Nanobody substitutions against a Deinococcus MarR family regulator

The target is a DNA-binding MarR family transcriptional regulator from Deinococcus: MSFPEAAPLPAATDLHAQPLRFLTAYWGVWQGLSGRANDRLGAHGLDLRSFIALSYVQGQPTSPGELARVLDVPKYEVTRILDRLTALGAITRDSDPANARSRRLDVTPSGRALWHAAVQTVTAVVGPALATLGPRVDPLTADLEHLAALTEDTP

The starting nanobody, numbered sequentially along the chain: QVQLQESGGGLVQPGGSLRLSCAASGLTVPPISMSWYRQAPGKERELVATTFRNPAYTQYADSVKGRFTISRDNAKNTVSLQMNSLKPEDTAVYYCNLRILNLFPRFDYWGQGTQVTVSS

Structure prediction before any mutation:
């Protein structure tokens, strides 16, 4: 960007201009859908965080320490989440006999069934909202996926 | 459980070609990106190529543009890397990476790596 010979005083930040407009819209969609999803997940004995944790545990091998990092929450919150999932019979947690610092998290068959049921619940929340967009859902989703696929942090 | 099977590495002379392949099993949703990374001894892992659901956005590292071609087969959940005009600098362990969105956490899955060695 270049300025003419005399630049005007900076205008007040317009929170409805890009890129802030996109971020604001994205946040609004997230808040609306996540709140409703969280309420509906209560029928399964879950909340949104415990559903996300279950999704992670059933998707790949993990430990409480790794889960705290992925969810960006304190260890005591991870403990609360894992206690709830254990009480639901959805996971098992064992001390690693060879390494006291490492715990192993495994999903149970009932935990996998619970996860599938919870996915259906979340799908029922999101589906009606997407239907209002008609044929624009597919290209919108593809653009969001592309943005989510971008990373500057290679492992 | 998601598993990645890499193949196609080996020893080749400079100027030669290799085709790497990575087949994924256990996927419940399509990946949003499929990538190849490489790591040479004593160096950091670097991105080589990434392809997306829309292949028009495919990206390559500057060092491999024009020599390497990434492609994906969504029906078989396979990503391939055709490597032509290989140079000694291409010597590395090559890793397949899949990125999946599965409700909130992005999941990155990595292969075990396949060795590519370019030497006379």

All structures and binding effects here come from computation rather than measurement.

The first step changes S to A at position 33 in CDR1 and N to Y at position 102 in CDR3. The serine only grazes target A149, and the asparagine target S55, Q58 and W115. Predicted affinity rises, and both substitutions are kept. A33 now rests on A149, Y102 meets target G59, and framework L47 gains the target's tail, D153 to P155. Closer packing probably helps, though neither substitution can be credited alone.

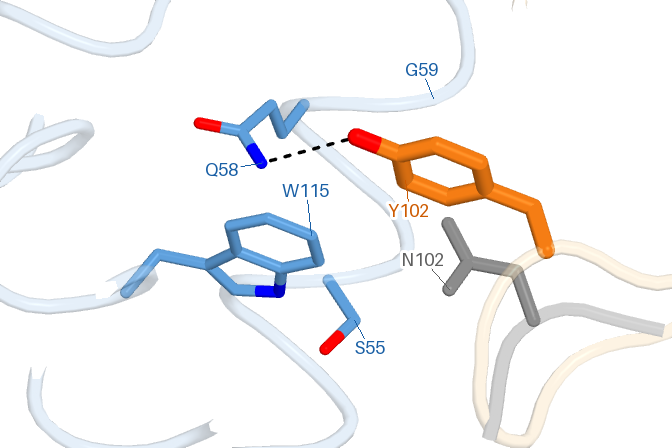
N to Y at position 102 near target S55, Q58, G59 and W115, with the old side chain gray, the new one orange and the target blue. Throughout, dashed lines are the polar contacts of just the one model drawn; the description keeps to bonds found in a majority of the models.

Next come I to E at position 32, Y to N at 57, R to V at 99 and Y to S at 102. The old residues touch target E145, A148 and A149 (I32), H146 (Y57), the A149 and L150 backbone (R99) and G59 (Y102). This is computed to be highly unfavorable, and no reliable complex emerges. A glutamate beside E145 could be repelled, but any of the four may be responsible.

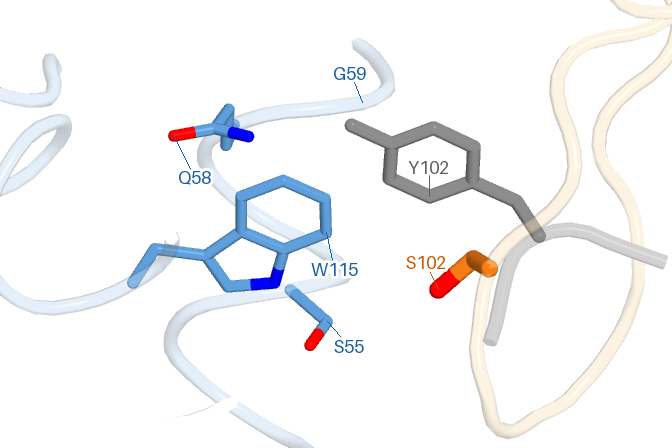
Y to S at position 102, with target S55, Q58, G59 and W115.

Step three makes R to K at position 53 in CDR2, plus L to V at 103, F to L at 104 and P to A at 105. R53 pairs with target E145, L103 touches F51 and W115, F104 touches W30, L48, F51 and I52, and P105 touches Y56. Predicted affinity rises sharply, and all four carry forward. K53 keeps the salt bridge, while V103, L104 and A105 still meet W115, F51 with I52, and Y56, respectively. Binder V103 and R106 form new backbone hydrogen bonds to target S55 and Y56, and Y102 now lies against W115. Smaller side chains and the loss of proline may let the loop settle closer to this helix.

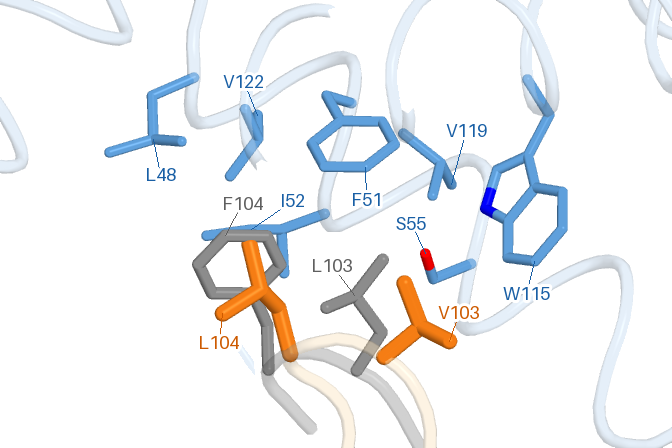
F to L at position 104 and L to V at 103, with target F51, I52, S55 and W115.

Then come F to L at position 52, Q to W at 59, A to F at 105 and Y to L at 109. Binder F52 covers target H146, A149 and L150, Q59 brushes P155, A105 meets Y56, and Y109 hydrogen-bonds to the G59 backbone. Predicted affinity is essentially unchanged, so none is adopted. W59 reaches target T154 and F105 reaches I52, V70 and L71, but L52 loses L150 and L109 disengages. Gains and losses may cancel.

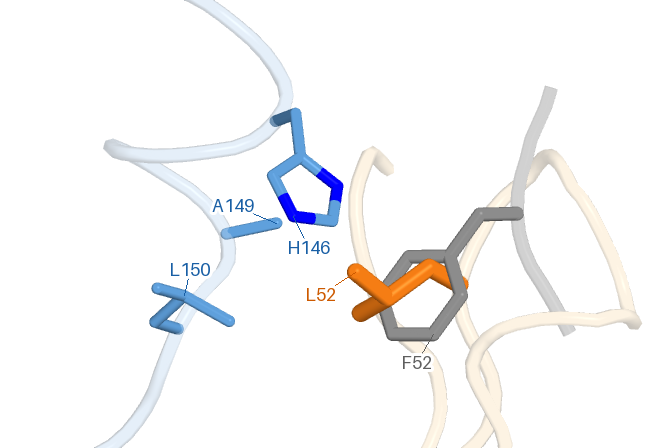
F to L at position 52, with target H146, A149 and L150.

Step five combines I to T at position 32, F to Y at 52, L to V at 101 and V to I at 103. I32 and F52 cover the target's E145 to L150 stretch, L101 touches A148, and V103 meets S55 and W115. The result is a much poorer predicted binder. The nanobody repositions, T32 and V101 largely let go, and K53 loses its salt bridge. I103 adds target F51 and V119, apparently too little to compensate.

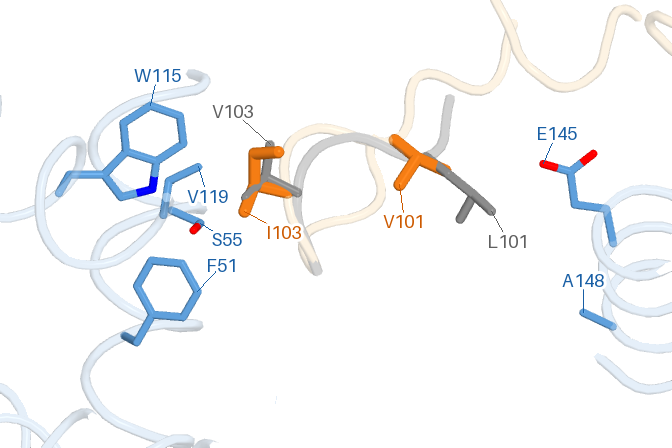
V to I at position 103 and L to V at 101, with target F51, W115, V119 and A148.

The next step tries R to K at position 99, V to L at 103, L to F at 104 and A to V at 105. R99 hydrogen-bonds to the target's L150 backbone, and the others line its S55, W115, F51, I52 and Y56. This is expected to reduce affinity. The L150 bond disappears, as do the backbone bonds to S55 and Y56, suggesting that the bulkier loop sits less snugly.

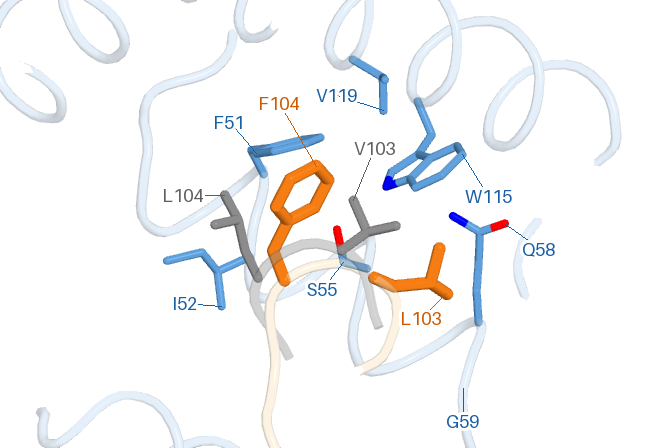
V to L at position 103 and L to F at 104, with target F51, I52, S55 and W115.

Step seven pairs K to I at position 53 with L to V at 101, replacing the partners of target E145 and A148. Predicted affinity falls steeply. Isoleucine cannot form a salt bridge, V101 no longer reaches the target, and binder I32 and F52 also lose contacts. This whole patch seems to loosen.

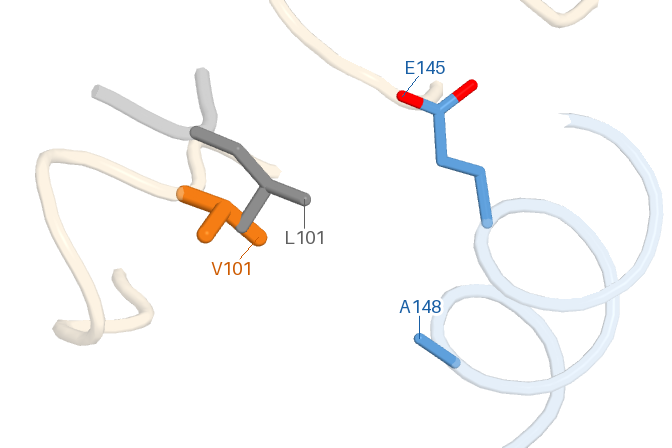
L to V at position 101, with target E145 and A148.

Now take I to H at position 32, Y to L at 57, Y to Q at 102 and L to V at 104. The originals touch the target around A149, at H146, at W115 and at F51 and I52, respectively. The set is computed to be strongly unfavorable. H32 bonds to target E152 in a displaced complex, Q102 only skims W115, and the E145 salt bridge breaks. The new polar contact seems a poor trade.

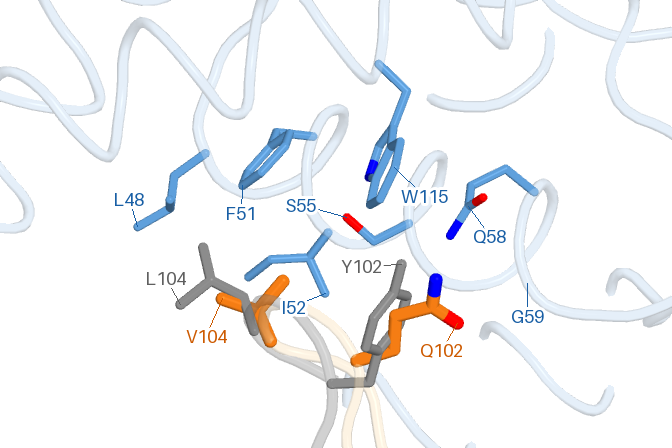
L to V at position 104 and Y to Q at 102, with target F51, I52 and W115.

Step nine makes R to Y at position 99 and V to L at 103. R99 lies along target A149 and T151 and bonds to L150, while V103 meets S55 and W115. Predicted affinity drops a long way. L103 preserves the valine's contacts, but Y99 keeps only A149, and binder I32 and L101 leave A148. That hints at position 99, where arginine suits the exposed carbonyls at a helix end.

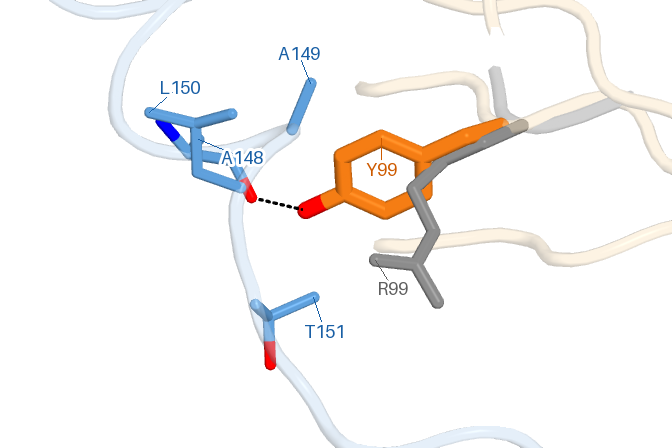
R to Y at position 99, with target A148 through T151.

Next are I to P at position 32, L to D at 101, L to F at 104 and A to K at 105. I32 and L101 share target A148, L104 touches F51 and I52, and A105 touches Y56. This is a far poorer predicted binder, with no dependable placement on the target. Charges at nonpolar contacts are a plausible cause, though there is no structure solid enough to tell.

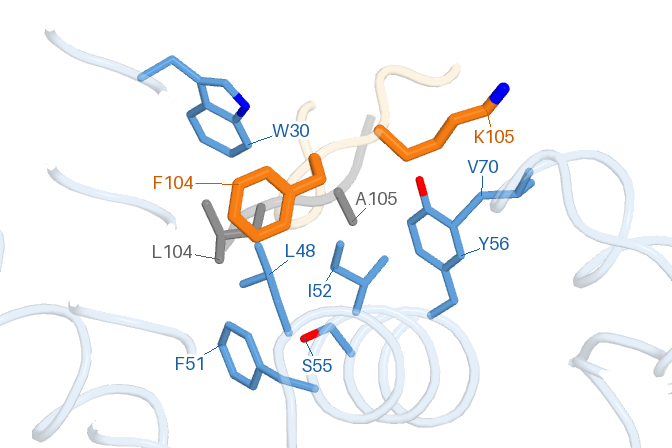
L to F at position 104 and A to K at 105, with target F51, I52 and Y56.

Step eleven brings F to S at position 52, Q to Y at 59, L to I at 104 and F to S at 107. Binder F52 covers target H146, A149 and L150, Q59 skims P155, L104 meets F51 and I52, and F107 spans Y56, G59 and Q60. Affinity is expected to be greatly reduced. Both serines make only glancing contact, the binder moves, and its residues 102 and 103 leave target W115. Losing two aromatic rings probably removes too much packing.

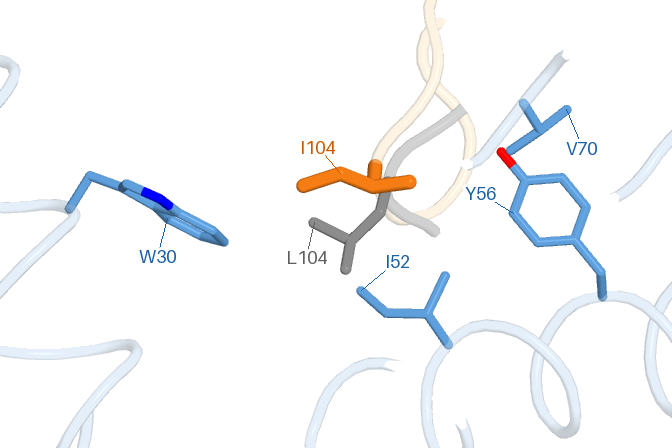
L to I at position 104, with the old binder laid onto the new pose, near target W30, I52, Y56 and V70.

Then I to V at position 32 and F to G at 52 trim two residues that share target A149. Predicted affinity falls. V32 retains E145 and A149 but misses A148, and G52 makes no lasting contact. The likely cost is lost nonpolar coverage of this helix.

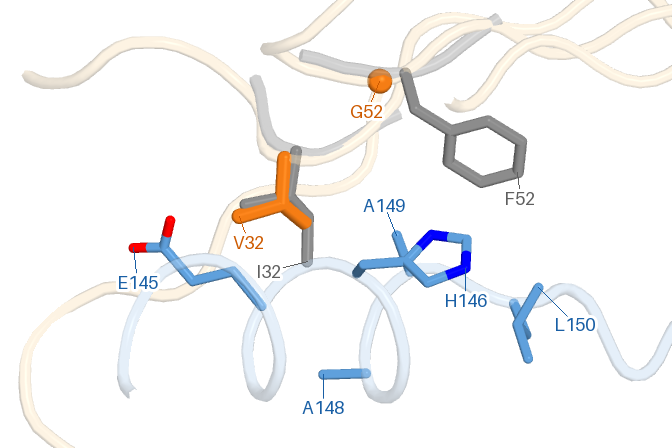
I to V at position 32 and F to G at 52, with target E145, H146, A148, A149 and L150.

Step thirteen tries A to V at position 105 and R to K at 106, both in contact with target Y56. The computed effect is about neutral, and the best design so far stands. V105 stays on Y56, while K106 swaps the backbone bond for a salt bridge to target E152. Both positions appear to have some latitude.

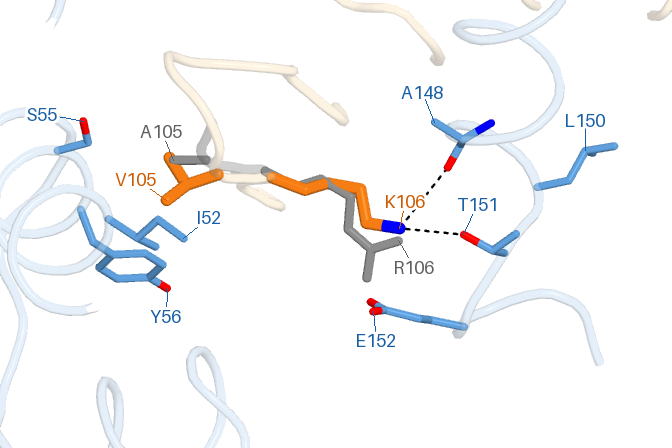
A to V at position 105 and R to K at 106, with target Y56 and E152.

Next is F to I at position 52 with L to F at 104. The phenylalanine touches target H146, A149 and L150, and the leucine F51 and I52. The pair is computed to be unfavorable. Both replacements keep those partners, and F104 adds target V122, yet binder K53 and L101 lose E145 and A148. The changed shapes may disturb contacts elsewhere.

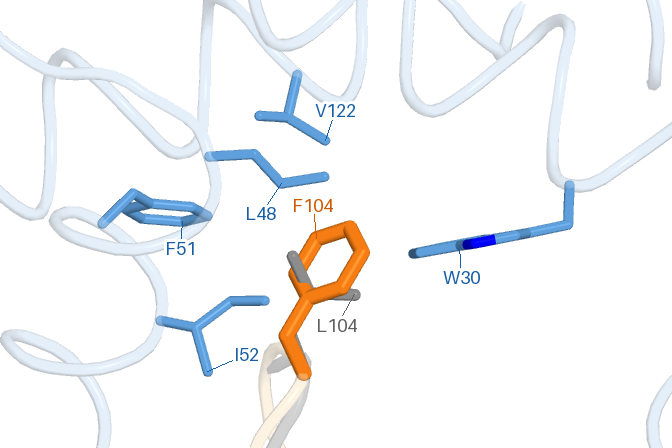
L to F at position 104, with target F51, I52 and V122.

Step fifteen makes L to W at position 101 and R to W at 106, where the old residues meet target A148 and Y56. Predicted affinity falls heavily. W106 keeps the Y56 bond and takes over A148, while W101 merely brushes E145, and binder I32 loses A148 and A149. The large rings may crowd this patch.

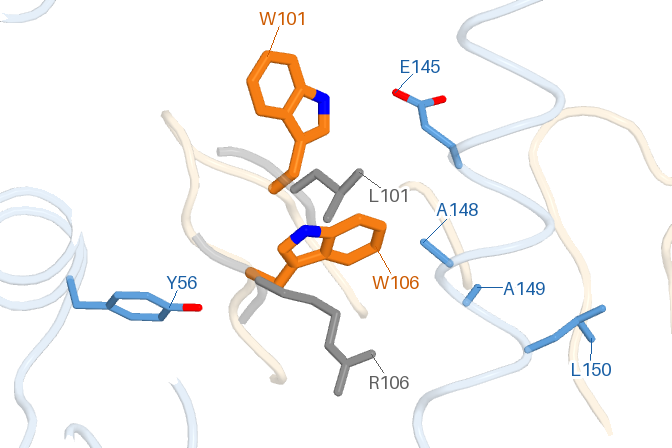
R to W at position 106 and L to W at 101, with target Y56, E145, A148 and A149.

The same partners, target A148 and Y56, are involved in L to V at position 101 with R to K at 106. This too is a much poorer predicted binder. K106 pairs with target E152, but V101 loses contact, the nanobody shifts, and I32 slips off A148 and A149. Since K106 is tolerated in step thirteen, the shorter valine is the likelier cause.

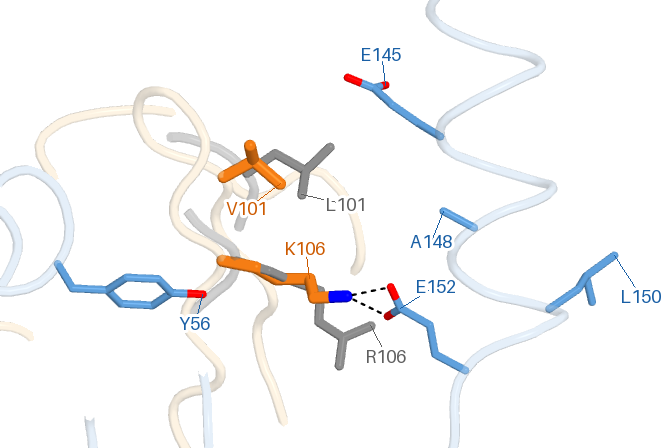
R to K at position 106 and L to V at 101, with target Y56, A148 and E152.

Step seventeen combines I to Y at position 32, Y to G at 57, L to F at 104 and F to L at 107. These touch the target around A149, at H146, at F51 and I52, and from Y56 to Q60, respectively. The change is expected to reduce affinity markedly. F104 and L107 keep their partners, but Y32 turns toward target E152, G57 scarcely meets H146, and the E145 salt bridge and A148 contacts go. The trouble probably lies around that helix.

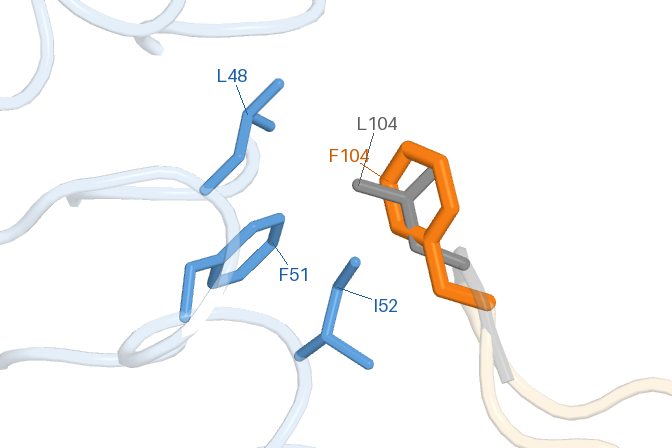
L to F at position 104, with target L48, F51 and I52.

Then come I to L at position 32 and K to N at 53, both touching target E145, with I32 also on A148 and A149. Predicted affinity falls. L32 misses A148, and the short, neutral N53 no longer reaches the target, so the lost charge pair plausibly contributes.

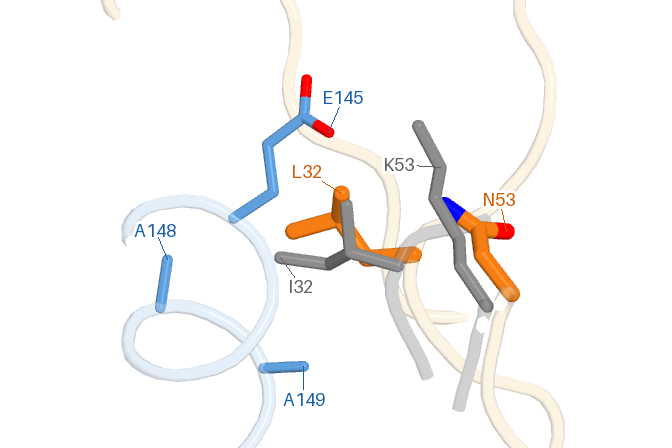
I to L at position 32 and K to N at 53, with target E145, A148 and A149.

The overall best is the design from step three, carrying A33, K53, Y102, V103, L104 and A105. It is a far better predicted binder than the start, with moderate confidence in its modelled interface: QVQLQESGGGLVQPGGSLRLSCAASGLTVPPIAMSWYRQAPGKERELVATTFKNPAYTQYADSVKGRFTISRDNAKNTVSLQMNSLKPEDTAVYYCNLRILYVLARFDYWGQGTQVTVSS

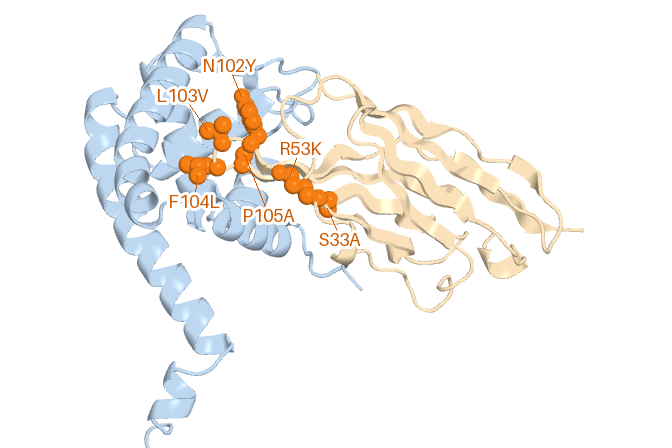
The final complex, with the target pale blue, the binder pale orange and side chains that differ from the start as orange spheres.

The predictions favor a binder that holds two patches, although the substitutions come in groups and single-position preferences are inferences. On the target's E145 to L150 stretch, they favor nonpolar cover from binder I32, A33, F52 and L101, with Y57 against H146, a positive residue at 53 facing E145, and R99 bonding to the L150 backbone.

Around target F51, I52, S55, Y56 and W115, they favor compact hydrophobic residues, V103 and L104, in a loop close enough for backbone hydrogen bonds, flanked by aromatic Y102 and F107. Binder positions 59, 105, 106 and 109 look more forgiving. Avoid removing the charge at 53, stripping the large side chains at 52 or 107, and replacing I32, R99 or L101. Every set that restores phenylalanine at 104 also lowers predicted affinity, and new contacts with target E152 never make up for loosening the A148 and A149 patch.